# Side-chain replacements in a nanobody against a Catenuloplanes anti-sigma factor antagonist

The starting design was a 121-residue nanobody (VHH) that sat against the loops and helix ends of an anti-sigma factor antagonist from Catenuloplanes. All structures and changes in binding described here were predicted by computation, not measured.

Target sequence: MEIASELSPEPVPGGPLVVVTIEGDIDYTNSDEMAGEIWNVLARHAPAAIRVDLAEATFIDSTGLGALIAAYRAAADAGCVFTVAAPSPAFRRVLSITGLSDLFGVEDPREPAAPQRTVER

Starting nanobody: EVQLVESGGGLVQAGGSLRLSCAASGRTSSIKAVGWFRQAPGKERTFVARIVWSSGLAYYADSVKGRFTISRDNAKNTVYLQMNSLKPEDTAIYYCAAQTQVRPARYYDYWGQGTQVTVSS

This is the structural model for those sequences.
């Protein structure tokens, strides 16, 4: 697993965004490292949002999912929106079956596409 | 329900200082983070600073870093913005905002009415 975090040059309406990029597998051998990086991000940047980019992630098992849930809870306690971007079709299905798609801001394939978010009016 | 009231705005000469207050009332135990935003005439509201309620960790926009300090007094349910070395470009209406829910694309759900800060050159 390769993991990197960067403060995005494009903030969200709530303030700073950190993008966390993950390459390779997330499983019991590295899930604590991933969770630890999310906690480091929260401590270093006090971000308004974290987006976990899974475009280069190959496999996520139940331990990896558990680590993502723990990271979400830590972010939520810190007032930080936590989302997942570019999940694989297999992982998207896992999120749908477990009822976690909305938690991570992922479109549920069993429901209509969510309307595009609008800026505050 | 959370209510926010800003105070401490006014007219100040360039190089001067002001301290803004954001007093929270209602269900203040639900607050996860507080942010300060500002809106100059004819411009979009922009991020200034945020503080994580549980940890006291803060993040600042680059334009105010080193000059502004956000802090909190949990006993008074009040967040402060100490503004030093003020410049004419800091002239704006300043808003405090609270985040009580952490959902994708939802950042601050309660907003104050705003307080005017005017920096004369």
């Amino acid at each position: 697993m390769e993991i990197a975090s960067e403060l995005s040059p494009e903030p969200v309406p709530g303030g700073p965004l950190v993008v966390v990029t993950i390459e390779g597998d997330i499983d019991y051998t590295n899930s604590d490292e991933m969770a630890g990086e999310i906690w480091n991000v929260l401590a270093r940047h006090a971000p308004a949002a974290i987006r976990v980019d899974l475009a280069e992630a190959t496999f996520i098992d139940s331990t990896g999912l558990g680590a993502l849930i723990a990271a979400y809870r830590a972010a939520a306690d810190a007032g930080c929106v936590f989302t997942v971007a570019a999940p694989s079709p297999a992982f998207r299905r896992v999120l749908s079956i477990t009822g976690l798609s909305d938690l991570f801001g992922v479109e549920d394939p069993r429901e209509p596409a969510a309307p595009q978010r609008t800026v505050e009016r | 329900e959370v209510q926010l009231v800003e105070s401490g705005g006014g007219l100040v000469q360039a190089g001067g200082s002001l301290r803004l207050s954001c007093a929270a009332s209602g269900r203040t135990s639900s607050i996860k983070a507080v942010g300060w935003f500002r809106q100059a005439p004819g411009k979009e509201r922009t991020f200034v600073a945020r503080i994580v309620w549980s940890s006291g960790l803060a993040y600042y926009a680059d334009s105010v870093k080193g000059r502004f300090t956000i802090s909190r007094d949990n006993a008074k349910n009040t967040v402060y913005l100490q503004m030093n070395s003020l410049k004419p470009e800091d002239t704006a209406i300043y808003y405090c905002a609270a985040q009580t829910q952490v959902r994708p694309a939802r950042y601050y759900d309660y907003w104050g009415q705003g307080t005017q800060v005017t920096v004369s050159s």

Residues were numbered sequentially along each chain. In the nanobody's CDR2, Arg50 hydrogen-bonded to the target backbone around Pro47 and Gly79, with Val52, Leu57 and Tyr59 packed nearby. CDR3 lay across the target's Val12 to Gly14 loop and the surface around Val81. Lys32 of CDR1 met target Gly79, and framework Phe47 rested on target Gly15 and Pro16. Each trial made two replacements in the nanobody that was then the running best.

## Trial 1: leucine 57 to serine, arginine 106 to leucine

The nanobody's Leu57 had rested against target Ala43, while Arg106 only grazed target Val81. With both replaced, predicted affinity rose, and the variant became the running best. Ser57 stayed against Ala43 and added a hydrogen bond to its backbone, whereas Leu106 made no lasting contact. Nanobody Gln99 also gained a hydrogen bond to the backbone of target Gly79. The new bonds may have helped, as may removing a charge beside a nonpolar surface.

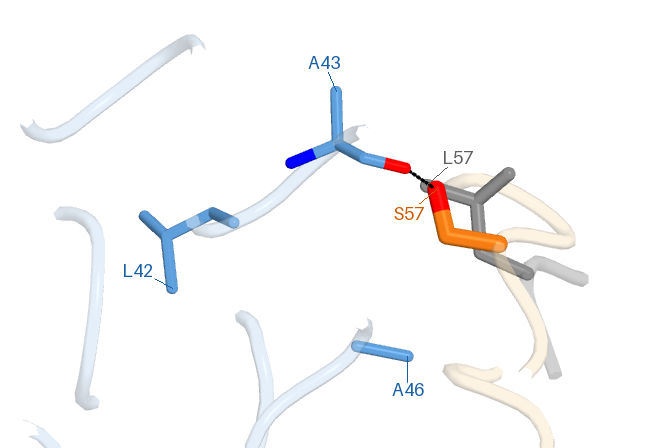
Leucine 57 to serine beside target Leu42, Ala43 and Ala46, with the old side chain gray, the new one orange and target residues blue. Throughout, dashed lines are the polar contacts of just the one model drawn; the text goes by what most predictions agree on, which may be fewer bonds.

## Trial 2: valine 102 to glutamate, tyrosine 107 to tryptophan

Val102 had contacted target Ala76, Gly79, Cys80 and Val81, and Tyr107 had covered target Val12, Pro13, Gly14, Ala48 and Val81. The pair was predicted to weaken binding greatly and was dropped. No reliable bound arrangement emerged. A carboxylate on this uncharged patch, a bulkier ring against the loop, or both could have been responsible.

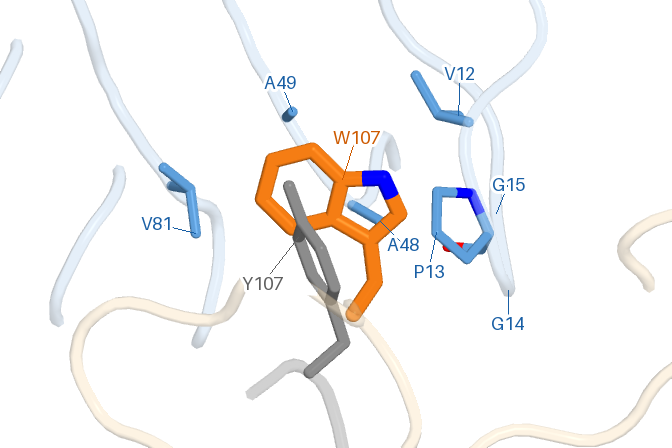
Tyrosine 107 to tryptophan near target Val12 to Gly15, Ala48 and Val81.

## Trial 3: valine 52 to methionine, serine 54 to alanine

Val52 had sat against target Ala46 and Ala78, with Ser54 just reaching target Asp77. By the model, this variant was much less likely to bind than the running best, and its placement was uncertain. Methionine may have been too long for the space beside the alanines, although loss of the serine hydroxyl could also have mattered.

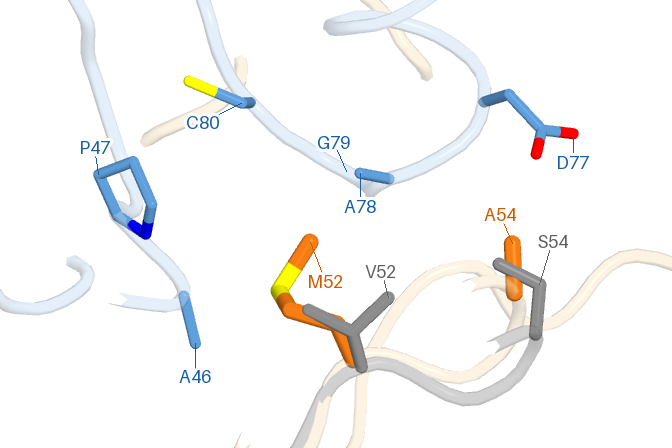
Valine 52 to methionine and serine 54 to alanine, overlaid on the earlier pose, near target Ala46, Asp77 and Ala78.

## Trial 4: serine 57 to leucine, tyrosine 59 to valine

Ser57 had been hydrogen-bonded to target Ala43, and Tyr59 had lain against target Leu7, Pro16 and His45. Restoring leucine and introducing valine was predicted to be beneficial, and both were carried forward alongside Leu106.

Leu57 touched Ala43 without the hydrogen bond, while Val59 fitted against target Pro16 and Ala46. Nanobody Lys32 now reached target Asp77 and framework Phe37 reached target Gly14, although Gln99 lost its hydrogen bond. The compact valine may have let neighbouring parts of the nanobody settle closer. The serine's bond was evidently dispensable in this setting.

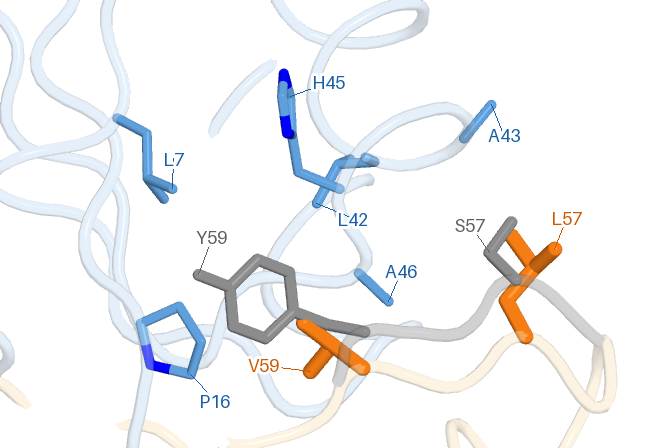
Tyrosine 59 to valine and serine 57 to leucine near target Leu7, Pro16, Ala43, His45 and Ala46.

## Trial 5: alanine 58 to arginine, valine 59 to leucine

Ala58 had only brushed target Ala46, whereas Val59 was seated on target Pro16 and Ala46. Predicted affinity fell far below that of the running best, and the model could not place the variant with confidence. Both replacements added bulk, so crowding was a plausible cause.

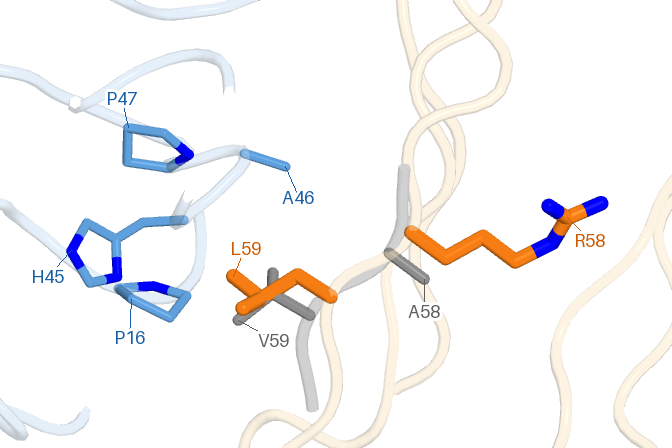
Valine 59 to leucine and alanine 58 to arginine near target Pro16, His45, Ala46 and Pro47.

## Trial 6: lysine 32 to phenylalanine, tyrosine 107 to methionine

Lys32 had lain along target Asp77 and Gly79, and Tyr107 against target Val12 to Gly14 and Val81. These replacements were predicted to be strongly deleterious and gave no dependable complex. Together they removed a positive charge near an aspartate and a flat ring from the loop, and either loss might have been costly.

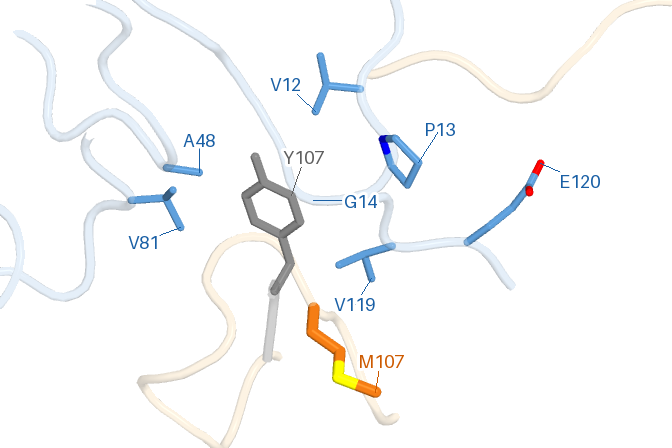
Tyrosine 107 to methionine near target Val12, Pro13, Gly14 and Val81.

## Trial 7: valine 102 to isoleucine, tyrosine 107 to lysine

In the running best, Val102 touched target Ala76, Gly79 and Val81, and its backbone hydrogen-bonded to target Tyr72. Tyr107 spanned the target's Gly14 loop and Val81. Replacing them sharply lowered predicted affinity and left the binding position unresolved. A flexible, charged lysine was probably a poor match for the ring's nonpolar site, though isoleucine's extra carbon may have contributed.

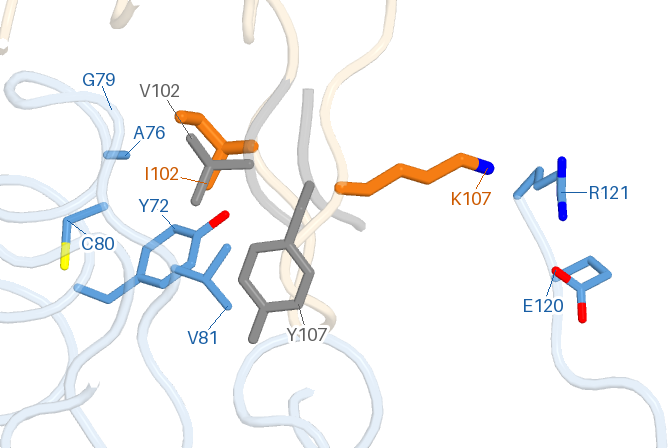
Valine 102 to isoleucine and tyrosine 107 to lysine near target Tyr72, Ala76, Val81 and Glu120.

## Trial 8: arginine 50 to lysine, leucine 106 to glutamine

Arg50 had hydrogen-bonded to the backbone of target Ala46, Pro47, Ala78 and Gly79 while leaning on Pro47 and Ala48. Leu106 had skimmed target Val81. The variant was less likely to bind, by the model, and was set aside.

Lys50 lost the Ala46 bond and the packing but kept the other bonds, and Gln106 remained peripheral. Nanobody Tyr108 also lost its hydrogen bond to target Gly14. This suggested that charge alone was insufficient at position 50, since arginine's broad guanidinium group can bridge backbone carbonyls more widely than lysine's amine.

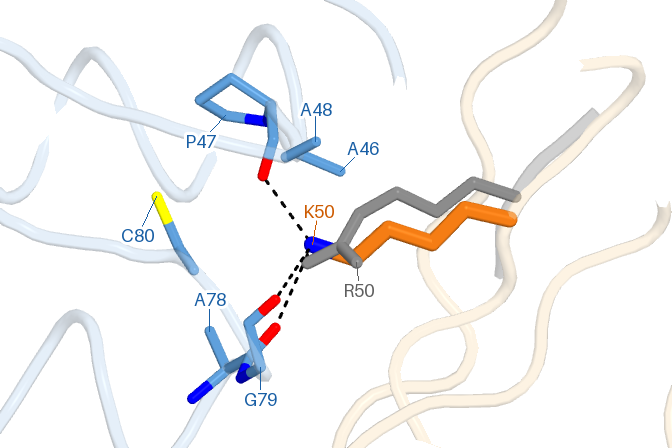
Arginine 50 to lysine among target Ala46 to Ala48 and Ala78 to Cys80.

## Trial 9: lysine 32 to tyrosine, tyrosine 107 to arginine

Lys32 had met target Asp77 and Gly79, while Tyr107 rested on target Val12 to Gly14 and Val81. Binding was predicted to weaken severely, and no trustworthy pose was found. As in trial 6, position 32 lost its charge and position 107 its ring, so the same explanations were possible and remained inseparable.

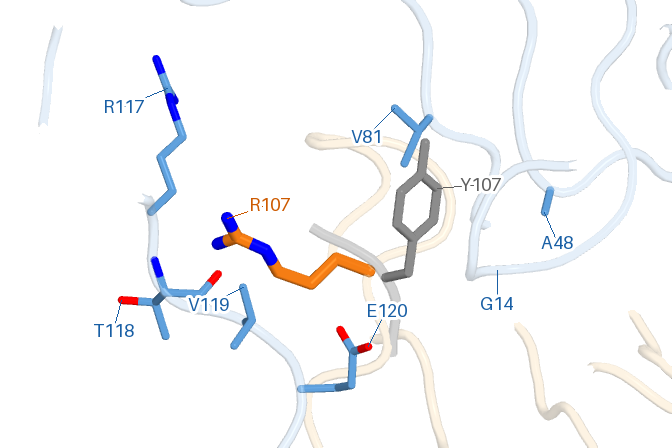
Tyrosine 107 to arginine, overlaid on the earlier pose, near target Gly14, Ala48, Val81 and Glu120.

## Trial 10: arginine 50 to isoleucine, valine 102 to lysine

Arg50 had bridged the target backbone around Pro47 and Gly79, and Val102 had occupied the patch formed by target Ala76, Gly79 and Val81. A steep fall in predicted affinity followed, with no well-defined complex. Isoleucine's side chain cannot donate hydrogen bonds, and lysine brought charge to a nonpolar site, so either could have disrupted the interface.

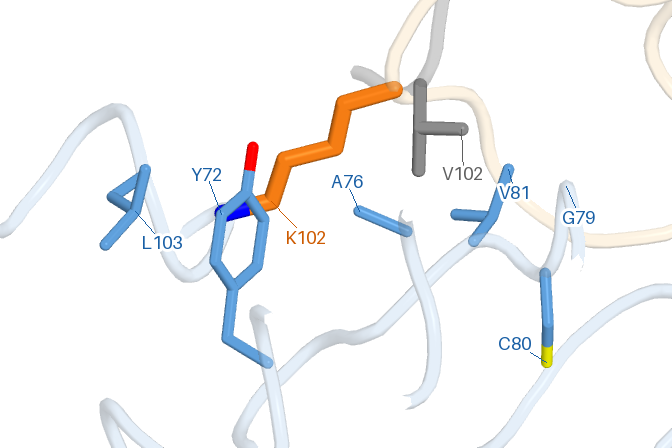
Valine 102 to lysine, overlaid on the earlier pose, near target Tyr72, Ala76, Gly79 and Val81.

## Trial 11: arginine 50 to glutamine, tyrosine 107 to isoleucine

Arg50 had held the target's Pro47 and Gly79 loops, and Tyr107 its Gly14 loop and Val81. The model judged the variant far less likely to bind and could not settle on its position. Glutamine can donate hydrogen bonds but may have lacked arginine's reach and charge, while isoleucine may not have reproduced the ring's flat surface.

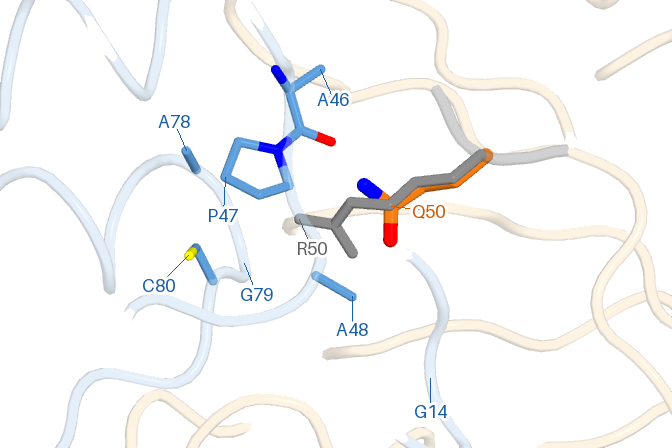
Arginine 50 to glutamine, overlaid on the earlier pose, near target Ala46, Pro47, Ala78 and Gly79.

## Trial 12: arginine 103 to tyrosine, alanine 105 to valine

Both nanobody residues had made only glancing contact with target Val81. Their replacement was predicted to be highly deleterious. The new side chains were equally peripheral, but nanobody Arg50 lost its hydrogen bonds to target Ala46 and Pro47, and Lys32 left target Asp77. Gains elsewhere, including a bond from Gln99 to target Gly79, apparently did not compensate. An altered CDR3 may have changed how the nanobody was seated.

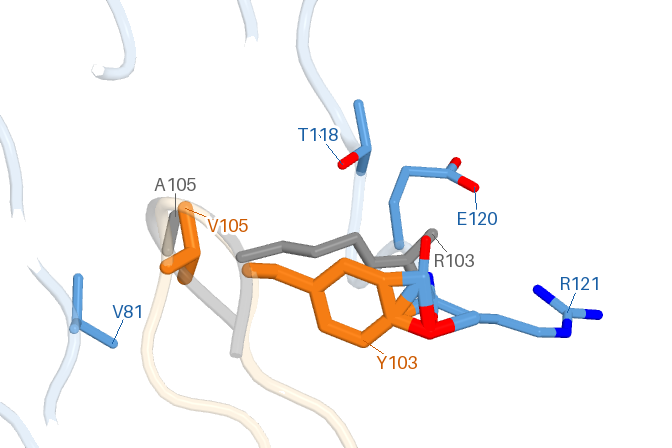
Arginine 103 to tyrosine and alanine 105 to valine near target Val81, Thr118, Glu120 and Arg121.

## Trial 13: valine 59 to leucine, leucine 106 to isoleucine

Val59 had pressed against target Pro16 and Ala46, with Leu106 at the fringe of target Val81. Predicted affinity fell by a large margin. The new residues made the same contacts as the old, so the contacts did not explain the result. Leu59 had also appeared in trial 5, hinting at a preference for valine, but it was never tested alone.

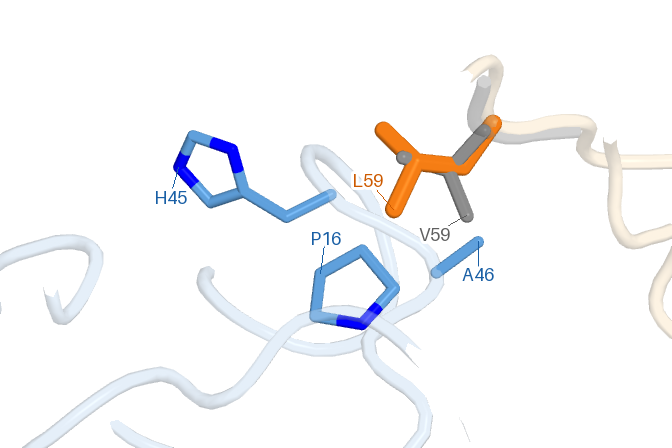
Valine 59 to leucine beside target Pro16, His45 and Ala46.

## Trial 14: arginine 50 to valine, tyrosine 108 to aspartate

Arg50 had linked the target backbone near Pro47 and Gly79, while Tyr108 lay on target Gly14 and hydrogen-bonded to its backbone. The combination was predicted to weaken binding greatly, and no convincing complex formed. The shorter side chains probably could not maintain these backbone attachments.

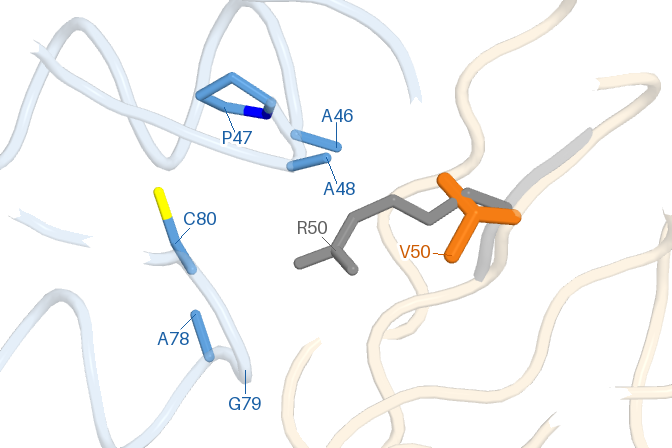
Arginine 50 to valine, overlaid on the earlier pose, near target Ala46 to Ala48 and Ala78 to Cys80.

## Trial 15: proline 104 to leucine, tyrosine 108 to threonine

Pro104 had touched target Thr83 and Gly105, and Tyr108 had been bonded to target Gly14. Predicted affinity fell, leaving the running best unchanged. The nanobody shifted, bringing Leu104 against target Tyr72 and Leu103, while Thr108 hydrogen-bonded to target Thr118 and touched Glu120. Nanobody Gln101 took over from Val102 in bonding to Tyr72. These contacts may not have made up for losing proline's rigidity and the tyrosine's hold on the loop.

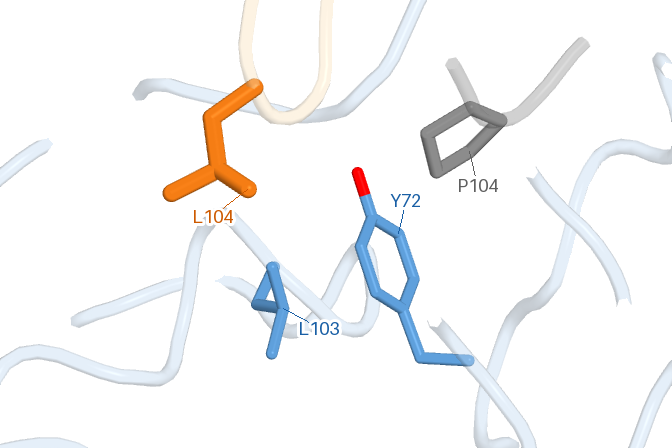
Proline 104 to leucine near target Tyr72 and Leu103, with the old nanobody overlaid on the new pose.

## The final design: tyrosine 59 to valine, arginine 106 to leucine

The best design overall came from trial 4, and its predicted affinity was far above that of the start. Because position 57 had returned to leucine, it differed only by Val59 and Leu106, whose individual contributions were not isolated.

Final nanobody: EVQLVESGGGLVQAGGSLRLSCAASGRTSSIKAVGWFRQAPGKERTFVARIVWSSGLAVYADSVKGRFTISRDNAKNTVYLQMNSLKPEDTAIYYCAAQTQVRPALYYDYWGQGTQVTVSS

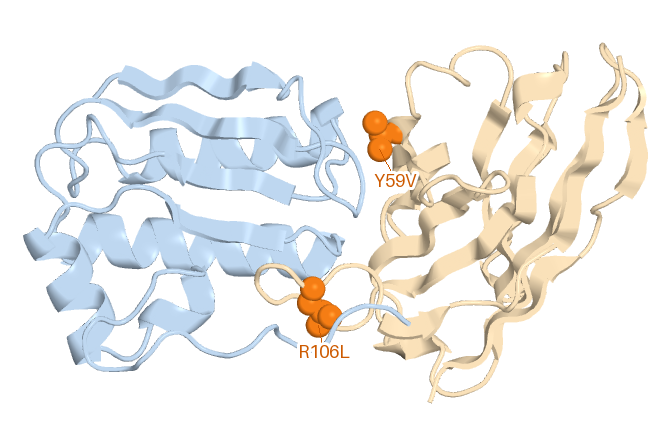
The whole final complex, with the target pale blue, the nanobody pale orange and the changed side chains, Val59 and Leu106, as orange spheres.

## What the predictions favored

In the confidently modelled final complex, the target offered mainly exposed backbone and small nonpolar side chains. The predictions favored an arginine at nanobody position 50 to bridge the backbone around target Pro47 and Gly79, and tyrosines at 107 and 108 along the target's Gly14 loop. They favored compact nonpolar residues around these, namely valines at 52, 59 and 102 and proline at 104. Nanobody Lys32, Phe37, Phe47, Leu57 and Gln99 completed the interface, with Leu106 at its edge.

The predictions argued against shortening the nanobody's Arg50, replacing Tyr107 or Tyr108, putting an aromatic ring at 32, or adding bulk or charge at the valine positions. Even lightly contacting CDR3 positions such as 103 and 105 could not be assumed free to vary. Since all replacements came in pairs, these preferences were inferences, best supported at positions 50 and 107, where every variant lacking the original residue had lower predicted affinity.